User: An exposed phenylalanine sits beside a second one on a helix of this bacterial surface antigen domain-containing protein. How does a nanobody meet that surface?

Target: MMNDYDRKQQENAVFFALNNLKTGQLTRWYNGNTGARGTVKVSMSYPQGSGYCRVLMSQIYYNNKKRDFSETACINSIDNTWRFVR

Starting nanobody: EVQLQASGGGFVQPGGSLRLSCAASGATSGVLTMGWFRQAPGKEREFVSAISREDVGLHYYADSVKGRFTISRDNSKNTVYLQMNSLRAEDTATYYCAWLVRLNEDEVKLYWGQGTQVTVSS

Backbone model:
Amino acid sequence: MMNDYDRKQQENAVFFALNNLKTGQLTRWYNGNTGARGTVKVSMSYPQGSGYCRVLMSQIYYNNKKRDFSETACINSIDNTWRFVR
Amino acid sequence: EVQLQASGGGFVQPGGSLRLSCAASGATSGVLTMGWFRQAPGKEREFVSAISREDVGLHYYADSVKGRFTISRDNSKNTVYLQMNSLRAEDTATYYCAWLVRLNEDEVKLYWGQGTQVTVSS
């Protein structure tokens, strides 16, 4: 299980990617104290309603393990709120 | 609710410097990221820089401003700063601060401030 600091690093990378990266771009984080690292890539963006959705692909390495997963989040122009699709 | 006030814009000669400030008021306990976007007339709003609230050294810059702009924060004042050096005509734009705030486990809201105008001209 990642510590709280590394989980926050991943969270920051996810929201940075959602708001700031172009489709196909990625961002990375690294914690030299734990050796944990991650990447978050915007793999797809598509319109939805008054806004858009983005599909993110994440890779996290910690404790000699790799975790791959995707998440989808959407934002609209009415309330400017990102919501993950469950 | 979070309200953002941006300031520090103005007219400056090419090569000059300006420092933008963005202060937040209201419920700021869930702030994740604070940043700057800009929009020139006839163009889409573009990312400039962002900094995380909780980490030292986690900051991001658009390629067009790397080496010239520096983002910083003062968490005790709920304020983010953008130091803009070596300004160029193409930096002319309205600059908007934007803050990402976690509302609950499922929702993160993007708040925008009113713009502050930066004009770089001879």
């Amino acid at each position: 299980m990642m510590n709280d600091y590394d989980r926050k690093q991943q969270e920051n990378a996810v929201f940075f990617a959602l708001n700031n990266l172009k489709t196909g771009q990625l961002t990375r984080w690294y914690n030299g104290n734990t050796g944990a690292r991650g990447t978050v890539k915007v793999s797809m963006s598509y319109p939805q309603g008054s806004g858009y959705c983005r599909v993110l692909m994440s890779q996290i390495y910690y404790n000699n393990k790799k975790r791959d997963f995707s998440e989808t989040a959407c934002i609209n122009s009415i309330d400017n709120t990102w919501r993950f699709v469950r | 609710e979070v309200q953002l006030q941006a300031s520090g814009g103005g007219f400056v000669q090419p090569g000059g410097s300006l420092r933008l400030s963005c202060a937040a008021s209201g419920a700021t306990s869930g702030v994740l990221t604070m940043g700057w976007f800009r929009q020139a007339p006839g163009k889409e709003r573009e990312f400039v820089s962002a900094i995380s609230r909780e980490d030292v050294g986690l900051h991001y810059y658009a390629d067009s401003v790397k080496g010239r702009f520096t983002i910083s924060r003062d968490n005790s004042k709920n304020t983010v700063y953008l130091q803009m050096n070596s300004l160029r005509a193409e930096d002319t734009a309205t600059y908007y601060c934007a803050w990402l705030v976690r509302l609950n486990e499922d929702e993160v809201k993007l708040y925008w401030g009113q713009g502050t105008q930066v004009t770089v001209s001879s």

Advisor: Those rings are target F15 and F16. Binder L32, L100 and V108 lie against F15, while F47, A50 and Y60 surround F16. The binder's CDR3 also pairs its backbone with target N80 and W82, and forms salt bridges to target E11, R83 and R86. Numbering is sequential along each chain, with no antibody scheme. All structures and outcomes here are computed, and none is confirmed by experiment.

User: What does L58K do, in CDR2?

Advisor: It comes out far behind the start in the prediction. Leucine rests against target Q9, whereas lysine yields no reliable pose. The position may prefer a nonpolar side chain to a charged one.

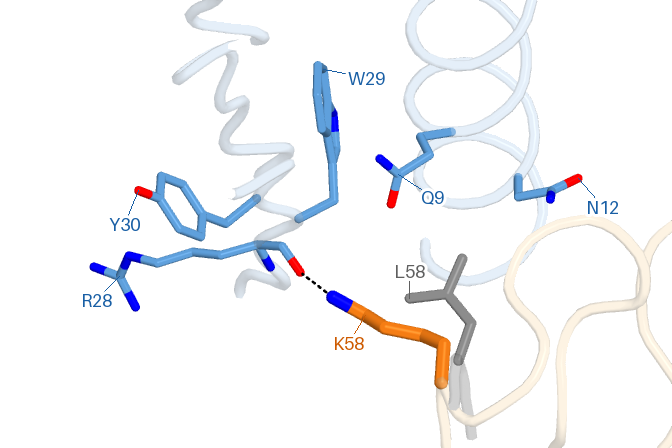
L58K near target Q9, N12 and W29, with the old side chain gray, the new one orange and target residues blue. Each close-up shows one of several predicted models, with close polar atoms joined by dashes; some don't hold up in repeat predictions, and the text doesn't count them.

User: And L100I, in CDR3?

Advisor: Computed binding drops sharply. Leucine lies against target F15 and N19, and with isoleucine the complex cannot be placed confidently. Both are hydrophobic and equal in size, so branching next to the backbone probably spoils the fit.

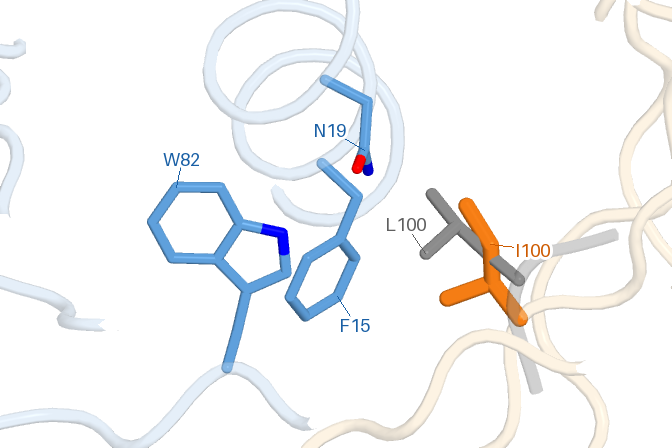
L100I with target F15, N19 and W82.

User: What about L32I in CDR1 with V108A in CDR3?

Advisor: This variant comes out ahead in the prediction and becomes the working design. I32 keeps target F15 but leaves E11, and A108 retains both F15 and the backbone hydrogen bond to target W82. Binder T33, A50 and Y60 gain target F16, N20 and L21 respectively, while F47 releases F16 and L58 releases Q9. Less bulk at 108 may let the binder settle differently, though the pair shares the credit.

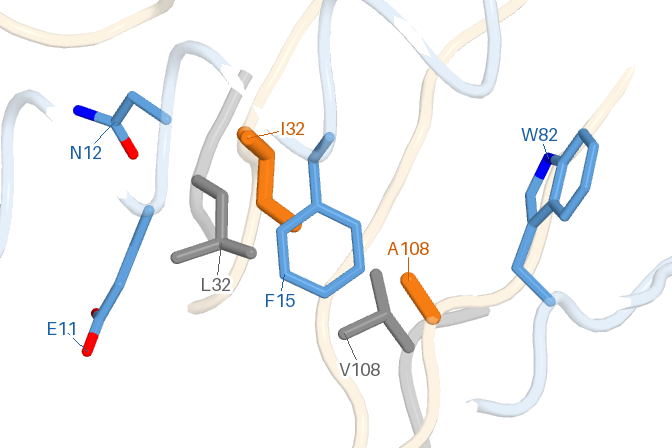
V108A and L32I with target E11, N12, F15 and W82.

User: Next, A108R and K109T, both in CDR3?

Advisor: Computed binding falls steeply, and no dependable pose emerges. Alanine fits against target F15, where arginine may be too bulky. K109 only grazes target D79, N80 and T81, but its replacement could also contribute.

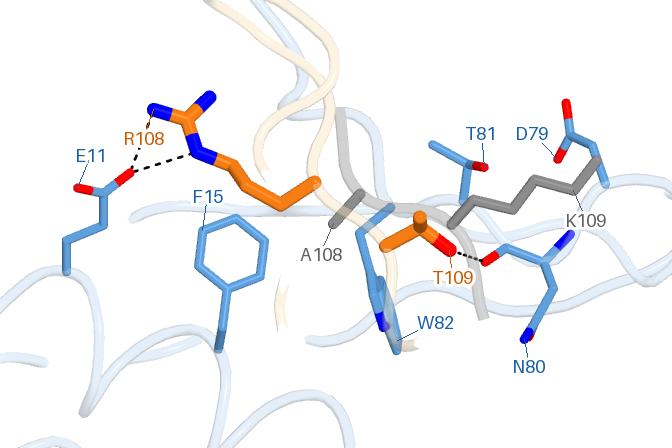
A108R and K109T near target F15, N80, T81 and W82.

User: How do T33D in CDR1 and G57N in CDR2 fare?

Advisor: Computed binding goes up, and both are carried forward. D33 keeps threonine's contact with target F16 and adds a hydrogen bond to target N20, whose amide can donate to a carboxylate. That bond is a plausible cause, since position 57 makes no lasting contact either way, but neither substitution is tested alone.

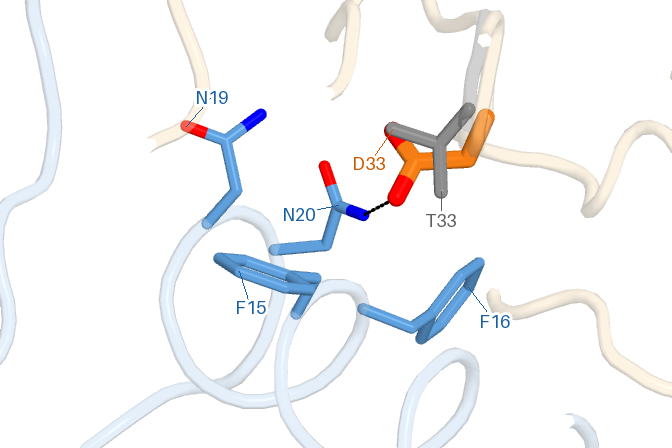
T33D with target F15, F16, N19 and N20.

User: L58V together with E107D in CDR3?

Advisor: The pair lands far behind in the prediction. In the working design, L58 lies against target F16 and T27, while E107 rests on target T81 and forms a salt bridge with R83. The variant adopts another pose, with V58 brushing target Q59 and K66, and D107 brushing K22. Both side chains are shorter and may no longer reach their partners.

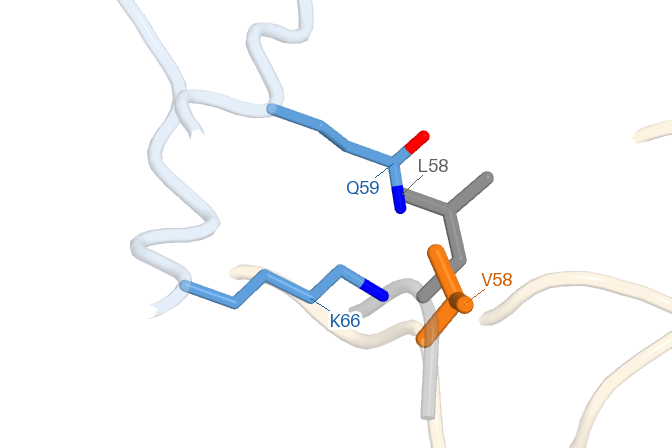
L58V near target Q59 and K66, with the old binder laid onto the new pose.

User: And L58G with H59Y, in CDR2?

Advisor: Computed binding goes down a long way. Glycine gives up leucine's packing on target F16 and T27, and tyrosine loses histidine's faint contact with F16. The pose shifts, and binder L110 leaves target I75. Removing the leucine side chain is the likelier cause.

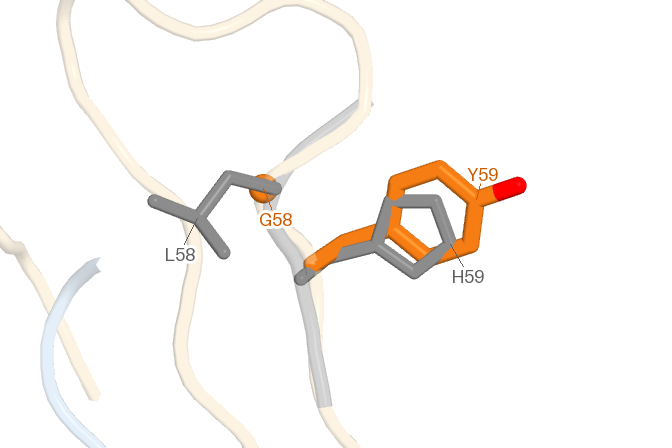
L58G and H59Y, with the old binder laid onto the new pose and no target residue close enough to draw.

User: What happens with S52G, in the same loop?

Advisor: It comes out ahead in the prediction and joins the working design. Serine and glycine both only skim target F16, so the contacts do not explain the gain. Glycine might give the loop more room or backbone freedom.

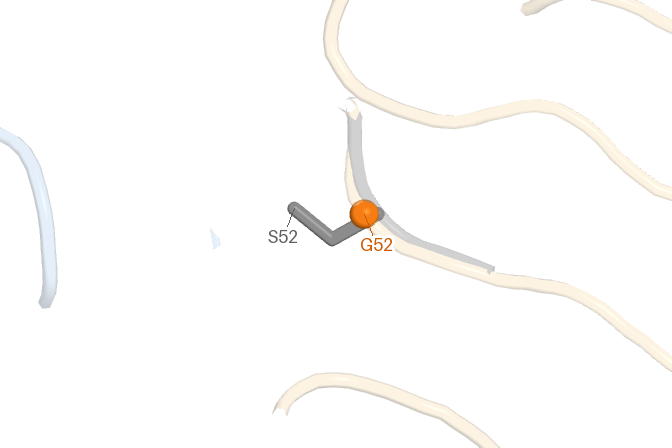
S52G, with no target residue close enough to draw.

User: How about L100Q and E107V?

Advisor: The prediction puts this variant behind. Q100 still touches target F15 and now hydrogen bonds to N19. V107 touches target R83 but loses the salt bridge and the T81 contact. As the pose shifts, binder D33 leaves target F16 and N20. The new hydrogen bond and a few contacts gained elsewhere apparently do not cover those losses.

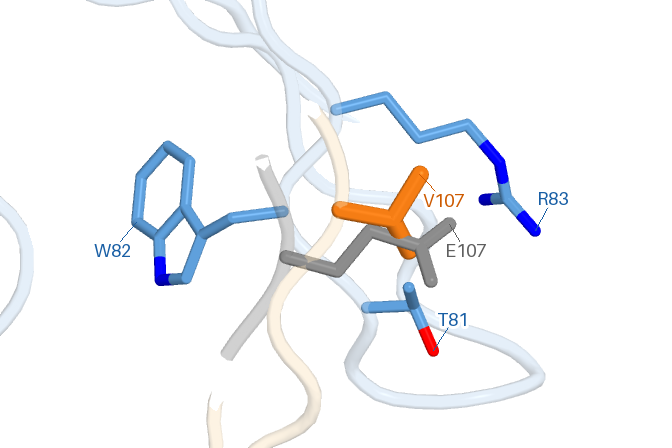
E107V with target T81, W82 and R83.

User: D33T, along with A50I in CDR2?

Advisor: Computed binding goes down heavily. T33 merely brushes target N12, giving up F16 and the N20 hydrogen bond, while I50 keeps F16 but loses N20. The pose shifts, separating binder L58 from F16 and Y60 from target L21 and Q25. Threonine is tolerated in earlier designs, so crowding by isoleucine may add to the cost.

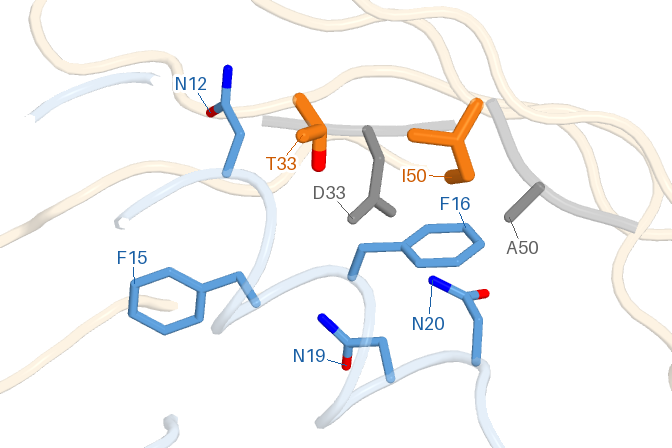
D33T and A50I with target N12, F16 and N20.

User: What does L110N do, toward the end of CDR3?

Advisor: It falls far behind in the prediction. Asparagine keeps the backbone bond to target N80 and replaces leucine's packing on target N19 with a hydrogen bond. The pose shifts, and binder Y60 loses its packing on target Q25. Nonpolar bulk seems more useful here than a polar partner, which must shed water to bind.

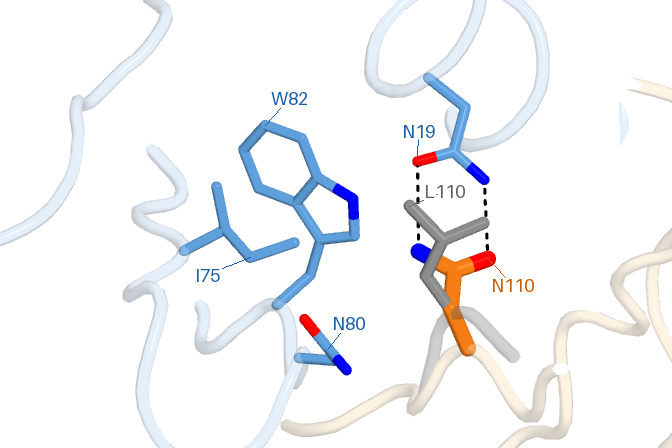
L110N with target N19, I75, N80 and W82.

User: And D55N with L58V, both in CDR2?

Advisor: Computed binding goes down. Position 55 only grazes target Q9 in either form. L58 by now spans target N12, A13, F16 and T27, of which valine keeps just F16, and binder Y60 moves from target Q25 to T27. Valine's shorter reach is the likelier explanation.

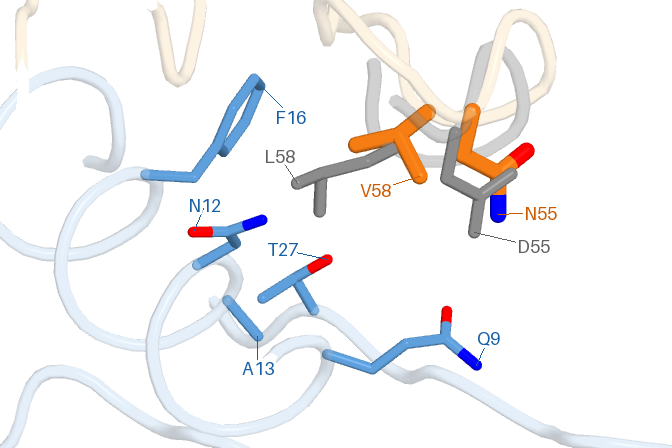
L58V and D55N with target Q9, N12, A13, F16 and T27.

User: What about D106E and A108V in CDR3?

Advisor: They come out far behind in the prediction. D106 has a backbone bond to target F84 and a salt bridge to R86, and the longer glutamate loses both despite its equal charge. V108 keeps alanine's contacts, but binder D33 and L58 leave target F16. Side-chain length may matter at both positions.

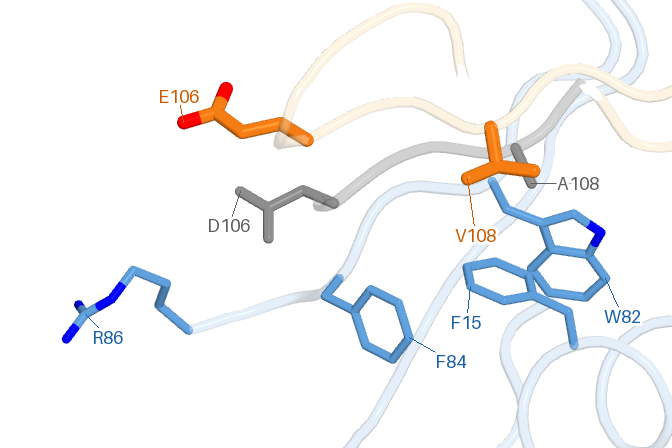
A108V and D106E with target F15, W82, F84 and R86.

User: I51M in CDR2 plus R102K in CDR3?

Advisor: Computed binding drops by a wide margin. Lysine preserves the salt bridge to target E11, and methionine loses only a glancing contact with target F16. Those changes explain little, although binder A50, Y60 and L100 also lose packing on target N20, Q25 and N19 respectively. Either substitution could be responsible.

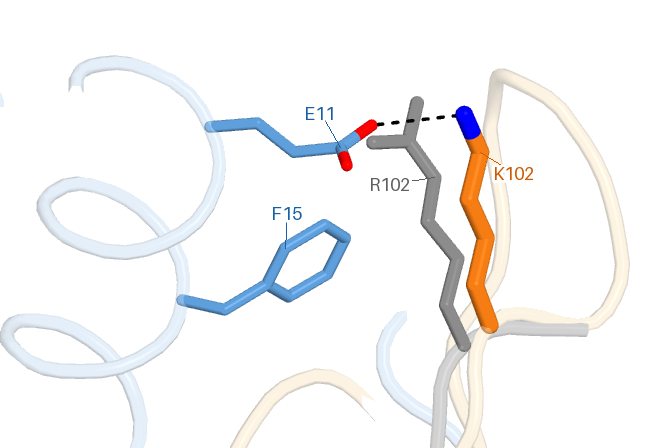
R102K with target E11 and F15.

User: How does L100F with L110G turn out?

Advisor: The prediction leaves it far behind. F100 keeps target N19 but loses F15, while G110 keeps the backbone bond to target N80 but loses N19. Binder D33 also loses its bond to target N20, and new salt bridges to target K8 and E11 do not rescue the variant. Leucine's shape may suit both positions better than a rigid ring or an empty space.

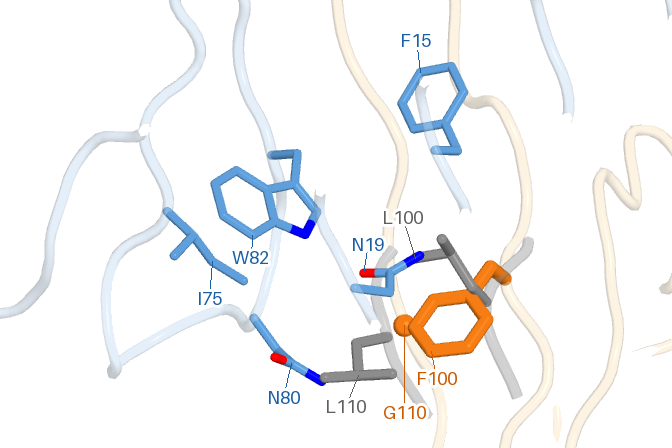
L110G and L100F with target F15, N19 and N80.

User: And E54L in CDR2 with K109L?

Advisor: Computed binding goes down sharply. Both leucines turn light contacts into packing, L54 on target K8 and L109 on target N80 and T81, but binder D33 loses its bond to target N20. These polar surfaces probably offer leucine little reward, and the charges removed may have complemented target K8 and D79.

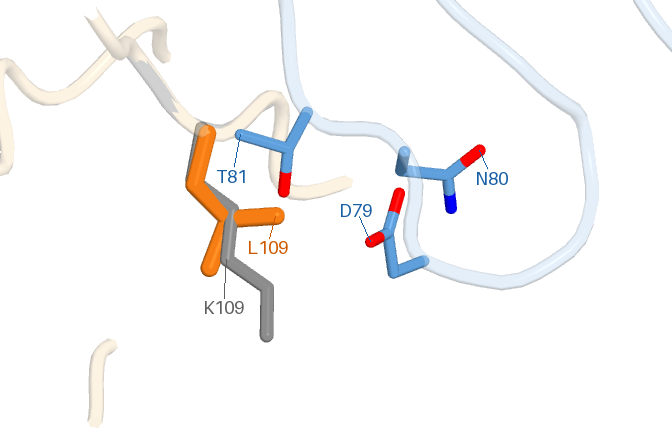
K109L with target D79, N80 and T81.

User: What does E107P do?

Advisor: It ends up far behind in the prediction. The contacts with target T81 and R83 vanish, and proline lies against target K22 in a different pose. Proline removes the charge and constrains the backbone, which may disrupt the strand pairing on either side.

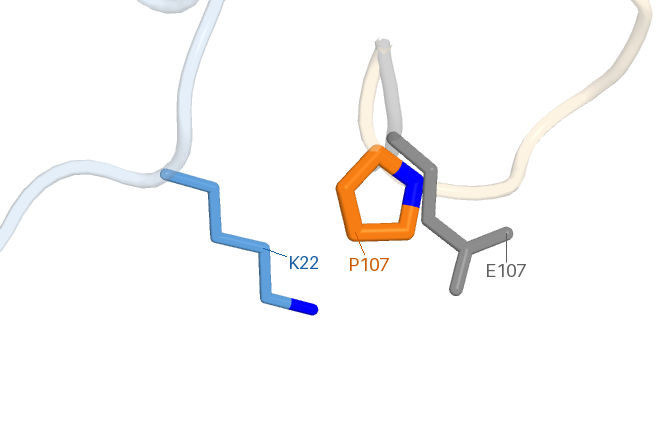
E107P near target K22, with the old binder laid onto the new pose.

User: And A108V by itself?

Advisor: Computed binding goes down, though less than when D106E accompanies it, suggesting that D106E has its own cost. Valine keeps target F15 and the backbone bond to W82. Binder F47 regains target F16, but D33 loses F16 and N20, and A50 loses N20. The extra bulk seems to disturb the fit along the helix.

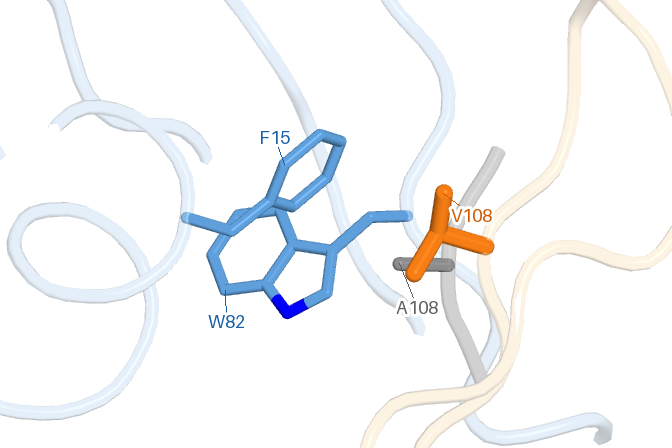
A108V with target F15 and W82.

User: Which design is best overall?

Advisor: The one carrying L32I, T33D, S52G, G57N and V108A. It comes out far ahead of the start in the prediction, with a confidently modelled interface.

Final nanobody: EVQLQASGGGFVQPGGSLRLSCAASGATSGVIDMGWFRQAPGKEREFVSAIGREDVNLHYYADSVKGRFTISRDNSKNTVYLQMNSLRAEDTATYYCAWLVRLNEDEAKLYWGQGTQVTVSS

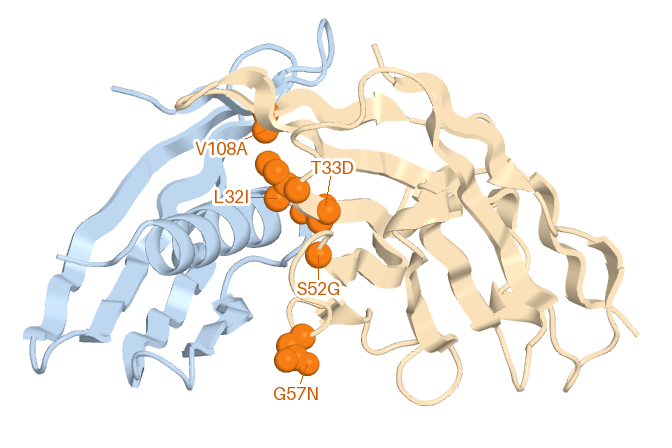
The whole final complex, with the target pale blue, the binder pale orange and side chains that differ from the start as orange spheres.

User: What does this target want from a binder?

Advisor: The predictions favor closely fitted side chains around the phenylalanines. Target F15 takes binder I32, L100 and a small A108. Target F16 takes a small A50, L58 and Y60, along with D33, which hydrogen bonds to target N20. Leucine suits binder 110 against target N19, and glycine is preferred to serine at 52.

They also favor a CDR3 whose backbone pairs with target N80, W82 and F84 through binder 110, 108 and 106. The flanking salt bridges join binder R102 to target E11, E107 to R83 and D106 to R86.

They disfavor replacing the leucines at binder 58, 100 and 110, enlarging 108 or putting proline at 107. Resizing the charged residues and adding leucines at the polar rim also fare poorly, though that evidence comes only from paired substitutions.